Student: A lone tyrosine sits on a helix beside an exposed strand of this target, an NAD(P)-dependent oxidoreductase from Lactobacillaceae. How does an 86-residue minibinder engage that site?

Target: MFNKLGINPILGQDIINSISVNKKLFAKFNNKTILISGVTGLVGSHLAMTFALYSYLNNESVKIIGLVRDLNKAKEIFGGLFANINFVNFDINEDLKIDDKVDFIFHTIAVTDSREITEFPVESLDTMYFGTKKLLDLARDKKSKFLYLSSMEVYGVTNPAQTKISEKDIGYIDIGNVRNVYSEGKRVCEMLVRSYAEEYGLKGYNARLAQTFGSGTSSQDSRVFADFARSALHEKPLIIKSTGKSVGNYVDIGDALIAFLMILISGKPGEAYNIVNENLSMTIYDLAKLVSELISEGRSKVLIATDINKSKNFAPDTTMHLSSSKIRELGWSPTSSLKDMFSKMVQSWSNQAAGKDLG

Starting binder: GEEIFDVVFSAEEDFEDIIEELIEIFEYQRINDNVNYIINFRLNDDDFEELIELAEEEMEEAEEEGDEEKLEIAEDVLDLLEKIKN

Structure prediction before any mutation:
């Protein structure tokens, strides 16, 4: 089935399994129109493919509108499902005209390139703020439920004495450092969602996502866990260029998408929800050891190695552990371990056919 | 359980000795799962380029000798040096 659709079979099967376990939740979207911004990014493409497969298997029950800037990239990602999505060009400098009803909006546009944030902070902030406002205006016009993809980066530097960080435990962000435009941009967009909920009664929600990966994660992903996985696949050393003491917070991409759906169905308008699997948090050092054992059977050795001239520029260690108590009160229960997430990611890399890596 | 070794490499040392010590680090780690190294370089980009050339020479020698284990260790040394330089 997946080869005929031009879809990565590891990704496709992971999606089908998620749908089959969550049938009642997906049925709440039957005969609905959904709109997804950032549809070629990791989260947006996984979400669009999930609904496209669900609709394909359930008598075309969901209409999907995907906002894109690069239609050719969408063709590569979606393969045979490309025809099942209505793609619309999105430019923040132009009016967005959608004639269809829109029941749900998933705003998943993210600036994923740290170089782009560093070199073009004004454009990055413009994209976040005006893009979000434009989609909130659409949601108000269409009376849509609205999910904003926020980030754990909104927490900044939290109190190190707190071992669990709930949604009210917002910390310090140094606005004098322009690299923090991403975190501040996410915060101002969260406030936009809350303001539209308070002033206009909009059913909008903020999803504060931990580090997300799994099936369909790009083989070129620049994040530390992907670098470790690539090194381990080639039995090369896993080099930690920091103290290794910072704590990472993680969630499987499939589990995260289920959380998005639950928030839209059962969440409190204007509020924010951490989306994290608390059982998966660990130090970067422990993550490297896990990846070495899982992928190279311990043959890739883990080392901490730094150069004094380069280490001067490293950010301070973070000890933040996110709490998922609020999202779990909606009935959310994450299912994937880090072992599962790494296995699916790596297996999907070896099965890259016409259905290219997501994001 | 685990033993931790701090190692510092600077331009005051003979670069061939640095390569030999790096090789010994990887050799020891291959036979002992309970050892961790924290390696601190105090080198500039030119120093790293010289070390990279020396690691490549070790790889060539291992290839000529047909010593696969020596080759794999030399490759690990090269990979480390390239990752830190970048």
């Amino acid at each position: 089935m997946f080869n005929k659709l031009g879809i990565n079979p590891i990704l496709g099967q992971d999606i089908i399994n998620s749908i089959s376990v969550n049938k009642k939740l997906f049925a709440k979207f039957n005969n609905k129109t959904i709109l997804i911004s950032g549809v070629t990014g990791l989260v947006g493409s996984h979400l669009a493919m999930t609904f496209a497969l669900y609709s394909y298997l359930n008598n075309e029950s969901v209409k999907i509108i995907g906002l894109v800037r690069d239609l050719n990239k969408a063709k590569e990602i979606f393969g045979g499902l490309f025809a099942n999505i209505n793609f619309v060009n999105f430019d923040i400098n132009e009016d967005l005209k959608i004639d269809d009803k829109v029941d749900f909006i998933f705003h998943t546009i993210a600036v994923t390139d740290s170089r782009e944030i560093t070199e073009f902070p004004v454009e990055s902030l413009d994209t976040m703020y005006f893009g979000t406002k434009k989609l909130l205006d659409l949601a108000r016009d269409k009376k849509s439920k609205f999910l904003y993809l926020s980030s754990m980066e909104v927490y900044g530097v939290t109190n190190p004495a707190q071992t669990k960080i709930s949604e009210k435990d917002i910390g310090y962000i140094d606005i004098g450092n322009v690299r923090n435009v991403y975190s501040e941009g996410k915060r101002v967009c969260e406030m936009l969602v809350r303001s539209y909920a308070e002033e206009y009664g909009l059913k909008g929600y903020n999803a504060r996502l931990a580090q997300t990966f799994g099936s369909g994660t790009s083989s070129q992903d620049s994040r530390v866990f992907a670098d470790f996985a690539r090194s381990a696949l080639h039995e090369k050393p896993l080099i930690i260029k920091s103290t290794g003491k910072s704590v990472g917070n993680y969630v499987d991409i499939g589990d995260a998408l289920i959380a998005f759906l639950m928030i839209l169905i059962s969440g409190k308008p204007g509020e924010a929800y951490n989306i994290v699997n608390e059982n998966l948090s660990m130090t970067i050092y422990d993550l490297a050891k896990l990846v070495s054992e899982l992928i190279s059977e311990g043959r890739s050795k883990v080392l901490i190695a730094t150069d004094i001239n380069k280490s001067k520029n490293f950010a301070p260690d973070t000890t933040m552990h996110l709490s998922s108590s609020k999202i779990r009160e909606l009935g959310w229960s994450p299912t994937s371990s880090l072992k599962d997430m790494f296995s699916k990611m790596v297996q999907s890399w070896s099965n890259q056919a016409a259905g290219k890596d997501l994001g | 359980g685990e033993e931790i070794f701090d190692v510092v490499f600077s331009a005051e040392e003979d670069f061939e000795d640095i390569i030999e010590e790096l090789i010994e680090i990887f050799e020891y780690q291959r036979i002992n799962d309970n050892v961790n190294y924290i390696i601190n370089f105090r080198l500039n980009d030119d120093d790293f380029e010289e070390l990279i050339e020396l690691a490549e020479e070790e790889m060539e020698e291992a290839e000529e000798e047909g010593d696969e284990e020596k080759l794999e260790i030399a490759e690990d040394v090269l990979d480390l040096l390239e990752k830190i330089k970048n």

Tutor: Its second strand pairs with the exposed strand, backbone to backbone, while its helices add side-chain contacts. All structures and outcomes here are computed predictions, plausible but unmeasured. Residues numbered above 200 are the target's, the rest the binder's. Each step modifies the incumbent, the best design so far.

Student: Ile39 pairs with Ile304 and Thr306 and touches Ala305; Lys83 contacts Ser231, Ile239 and Lys241. Does Ile39Val/Lys83Val bring stronger binding?

Tutor: No, predicted binding roughly matches the start. Val39 keeps its contacts, while Val83 loses a hydrogen bond to Ser231 but rests against Ile239 and Lys241, which may compensate.

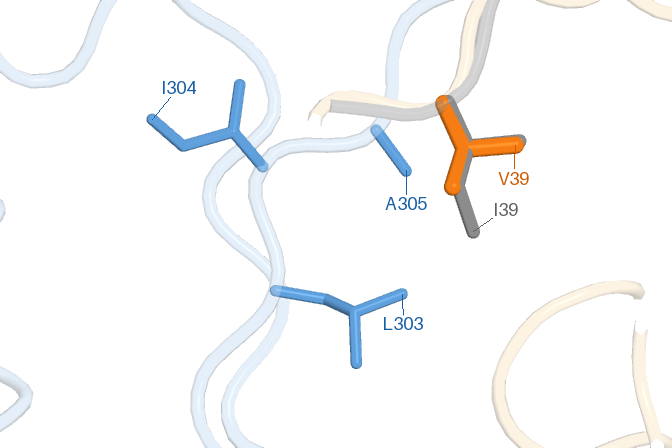
Ile39Val beside Leu303, Ile304 and Ala305, with the old side chain gray, the new orange and target residues blue. Here and below, any dashes link polar atoms that lie close in one sampled model; only those that persist from model to model count as bonds in the text.

Student: Asp45 forms a salt bridge with Lys310. Explain what Asp45Gly does.

Tutor: It impairs predicted binding. Glycine makes no lasting contact, and Phe41, Leu43 and Phe48 lose contacts with Asp307, so the bridge probably steadies this region.

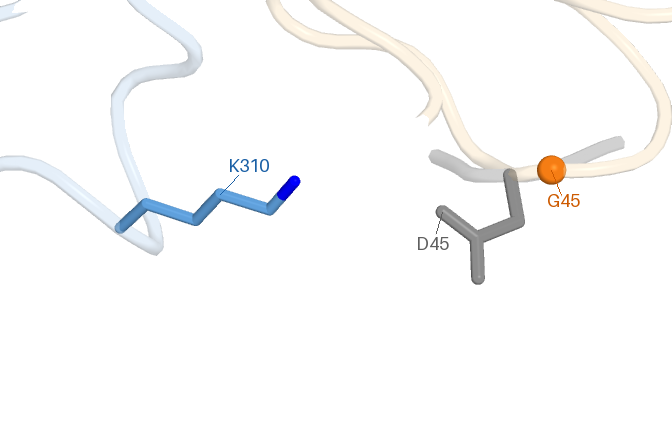
Asp45Gly near target Lys310.

Student: Arg30, in the first helix, grazes Lys301. Should I expect a boost from Arg30Lys?

Tutor: No, expect about the same binding. Lysine keeps the charge and stays just as peripheral.

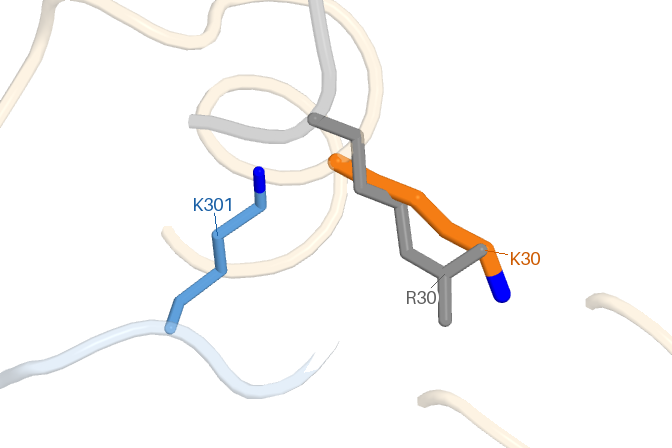
Arg30Lys near target Lys301.

Student: Phe41 pairs with Thr306 and Ile308 and leans on Asp307; Lys83 still reaches Ser231. Does Phe41Ser/Lys83Asn strengthen binding?

Tutor: No, predicted binding weakens greatly, with no reliable placement of the binder. Losing the aromatic ring may undermine the pairing strand, but the two replacements cannot be separated.

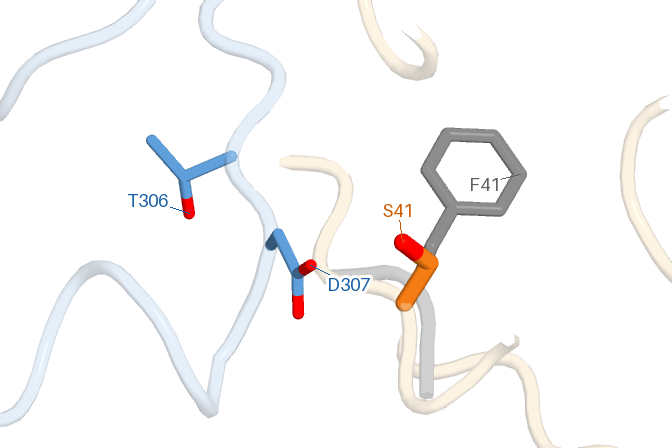
Phe41Ser beside target Thr306 and Asp307.

Student: Asp45 bridges to Lys310, and Asp76 touches Pro237. What does Asp45Ser/Asp76Glu do?

Tutor: It impairs modelled binding. Glu76 still touches Pro237, but Ser45 loses the bridge, and the same Asp307 contacts vanish as with glycine. That points toward position 45.

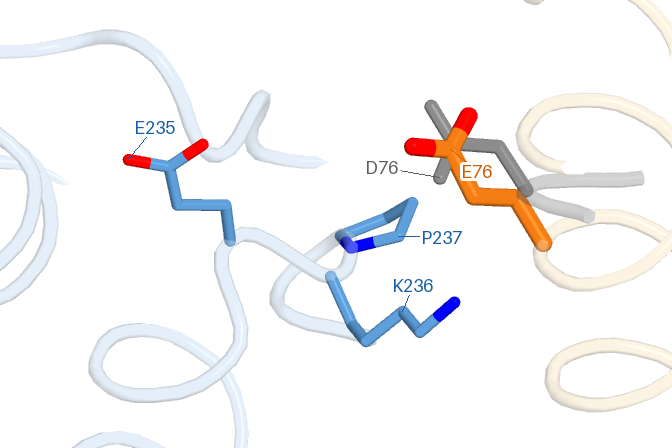
Asp76Glu beside target Glu235, Lys236 and Pro237.

Student: Asn40 hydrogen-bonds to Thr306, and Phe48, in the second helix, lies against Asp307. Should Asn40His/Phe48Tyr boost binding?

Tutor: Yes, a boost is predicted, and this becomes the incumbent. Tyr48 keeps the packing and adds a hydrogen bond to Asp307, while His40 only brushes Thr306. A hydroxyl suits that carboxylate, though neither replacement is tested alone.

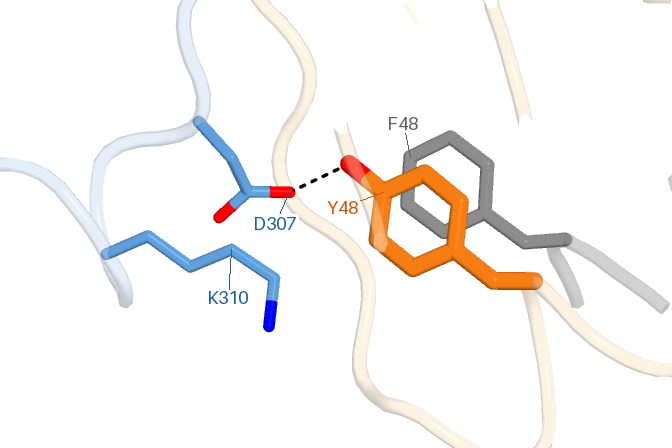
Phe48Tyr beside target Asp307 and Lys310.

Student: In the third helix, Asp76 now bridges to Lys236 and touches Pro237, which Asp79 skims. Does Asp76Glu/Asp79Val beat the incumbent?

Tutor: No, computed binding is about level. Val79 settles against Pro237 while Glu76 loses the bridge, perhaps an even trade.

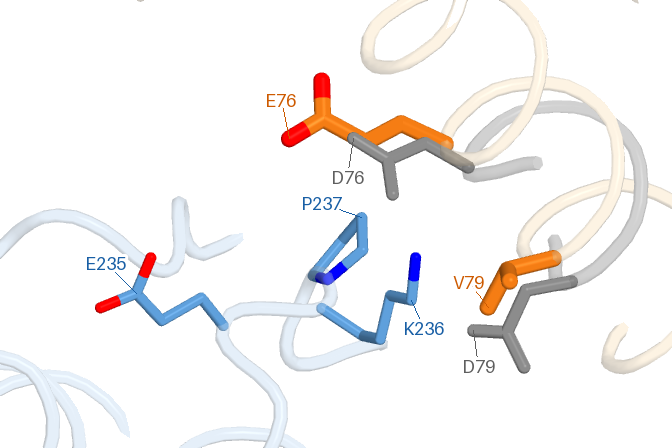
Asp76Glu/Asp79Val beside target Glu235, Lys236 and Pro237.

Student: Lys83 contacts Ser231, Ile239 and Lys241. Explain what Lys83Val does alone.

Tutor: It leaves predicted binding essentially unchanged. Valine retains the Ile239 packing and the backbone hydrogen bond to Lys241, suggesting that the Ser231 bond is dispensable.

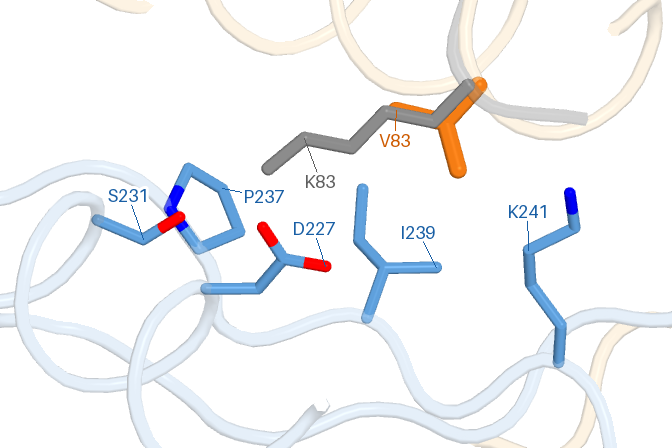
Lys83Val among target Asp227, Ser231, Pro237, Ile239 and Lys241.

Student: Glu2, in a loop, now hardly reaches Tyr285 and Lys289. Should I expect Glu2Asp to help?

Tutor: No, expect little change. Asp2 gains a salt bridge with Lys289, but an ion pair so near the chain's end may be worth little.

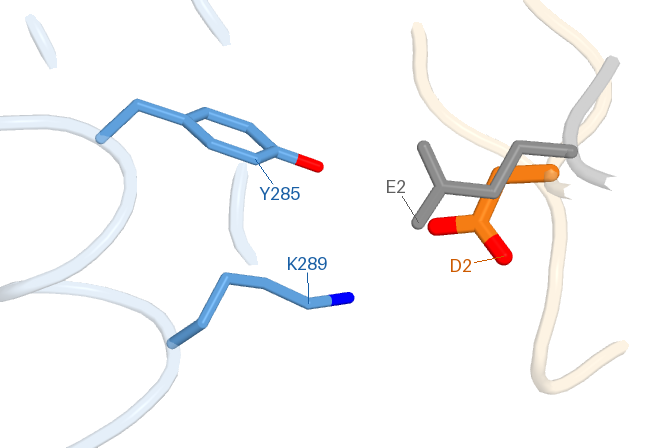
Glu2Asp near target Tyr285 and Lys289.

Student: Ile39 lies against Leu303 and Ala305, and Lys83 against Ile239. Does Ile39Glu/Lys83Ser bring stronger binding?

Tutor: No, predicted binding is far weaker, and the binder shifts. Glu39 bridges to Lys301 but stops pairing with Thr306, Ser83 touches Pro237, and Phe26 leaves Pro237 and Leu303. A charge probably fits this nonpolar spot poorly, though Ser83 may contribute.

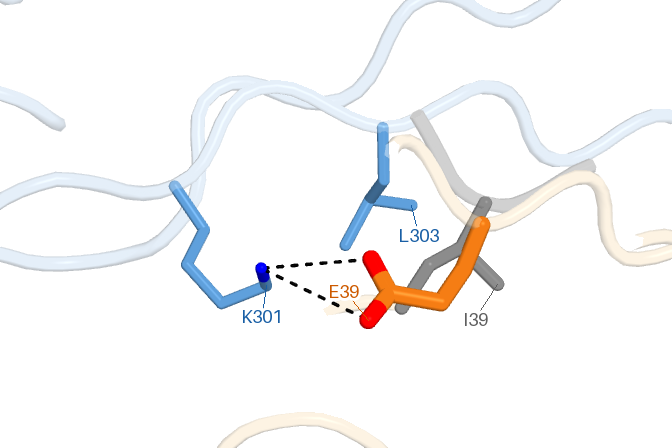
Ile39Glu near target Lys301 and Leu303, with the incumbent overlaid on the variant's pose.

Student: Asn36, on the pairing strand, hydrogen-bonds to Tyr285. What does Asn36Leu do?

Tutor: It enhances predicted binding and is carried forward. Leu36 nestles against Tyr285 and Leu303, while Glu2 gains bonds to Tyr285 and Lys289. Covering that nonpolar surface seems worth more than the old hydrogen bond.

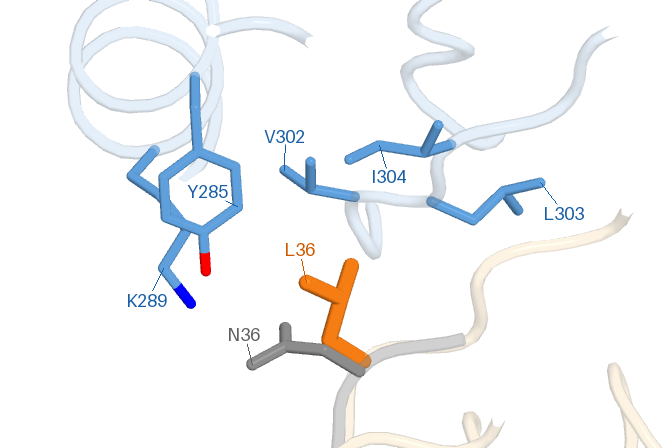
Asn36Leu among target Tyr285, Lys289, Val302, Leu303 and Ile304.

Student: Ile39 pairs with the target strand and touches Ala305; Lys85's backbone bonds to Lys310. Should Ile39Glu/Lys85Pro boost binding?

Tutor: No, expect a steep decline, with no trustworthy bound arrangement. Glu39 is again suspect, but proline could also distort the end of the third helix.

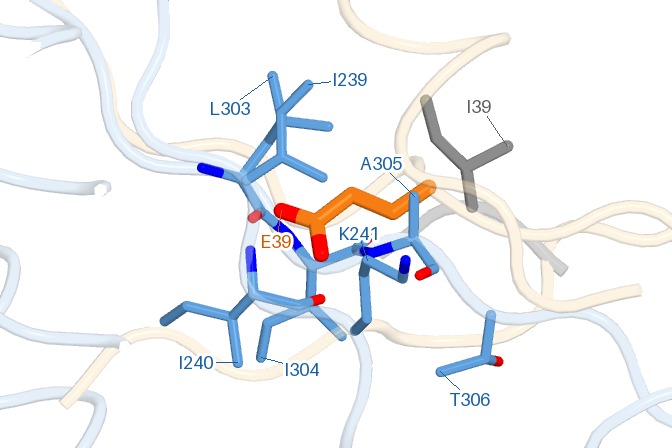
Ile39Glu near target Ile239, Leu303 and Ala305, with the variant overlaid on the incumbent's pose.

Student: Leu78 has no stable target contact, and Asp79 just brushes Ile239. Does Leu78His/Asp79Tyr strengthen binding?

Tutor: Yes, stronger binding is predicted, making this the incumbent. Tyr79 hydrogen-bonds to Ser231 and lies across it, Lys236, Pro237 and Ile239, while Lys83 gains a bridge to Asp227. His78 stays out of contact, so the ring filling this patch is the likelier cause, though it is not isolated.

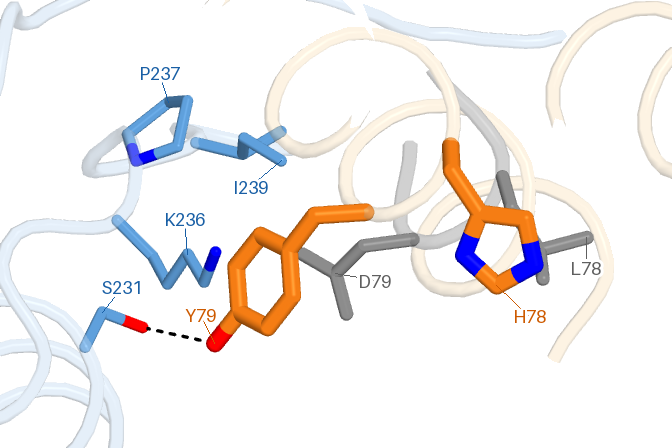
Leu78His/Asp79Tyr with target Ser231, Lys236, Pro237 and Ile239.

Student: Arg42 lightly touches Asp307, Ile308 and Asn309. Explain what Arg42Lys does.

Tutor: It leaves modelled binding much the same. Lys42 rests on Ile308, and either long, positive side chain apparently serves.

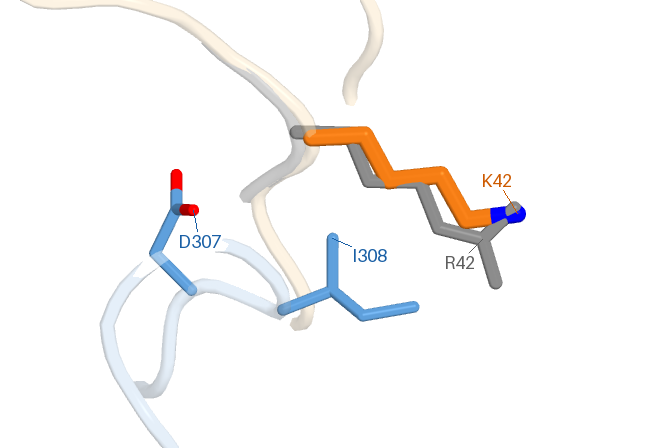
Arg42Lys beside target Asp307 and Ile308.

Student: Tyr48 hydrogen-bonds to Asp307 and presses against it and Lys310. Should I expect a boost from Tyr48Lys?

Tutor: No, expect no real change. Lys48 bridges to Asp307, possibly offsetting the loss of Asp45's bridge and of the Asp307 contacts from Phe41 and Leu43.

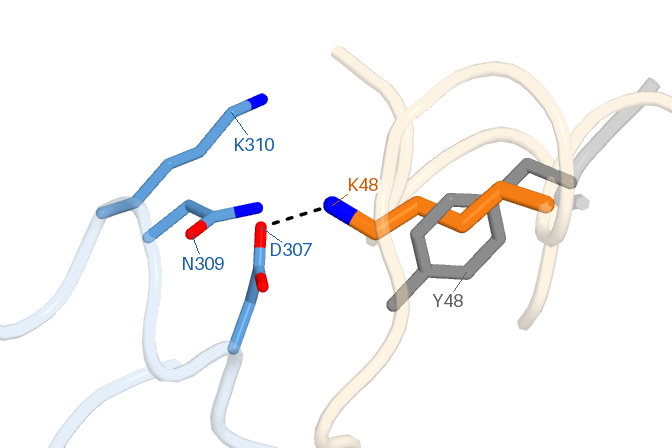
Tyr48Lys beside target Asp307, Asn309 and Lys310.

Student: Which design comes out best?

Tutor: The one carrying Asn36Leu/Asn40His/Phe48Tyr/Leu78His/Asp79Tyr. It is predicted to bind far better than the start, with a confidently modelled interface.

Final binder: GEEIFDVVFSAEEDFEDIIEELIEIFEYQRINDNVLYIIHFRLNDDDYEELIELAEEEMEEAEEEGDEEKLEIAEDVHYLLEKIKN

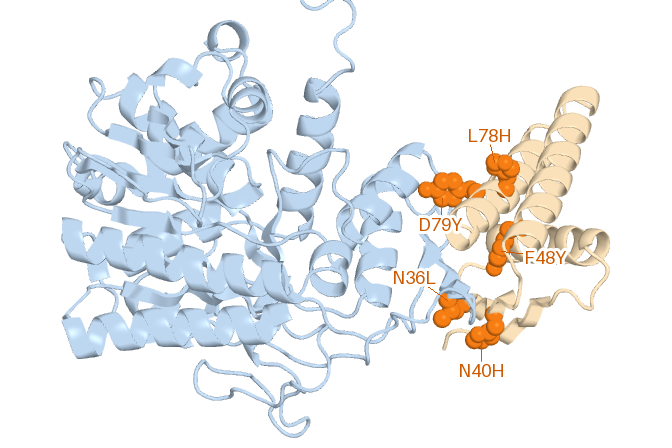
The final complex, with the target pale blue, the binder pale orange and side chains that differ from the start as orange spheres.

Student: So what does this target want?

Tutor: The predictions favor a strand whose backbone at positions 37, 39 and 41 pairs with Ile304, Thr306 and Ile308, with isoleucine or valine at 39 and phenylalanine retained at 41. Around it, they favor leucine at 36 against Tyr285, aspartate at 45 facing Lys310, tyrosine or lysine at 48 for Asp307, and tyrosine at 79 over Ser231, Pro237 and Ile239. Position 83 accepts lysine or valine against Ile239.

They argue against glycine or serine at 45 and, from paired replacements only, against glutamate at 39, serine at 41, small polar residues at 83 and proline at 85. Conservative swaps at 2, 30 and 42 offer little, and a new salt bridge does not guarantee better predicted binding.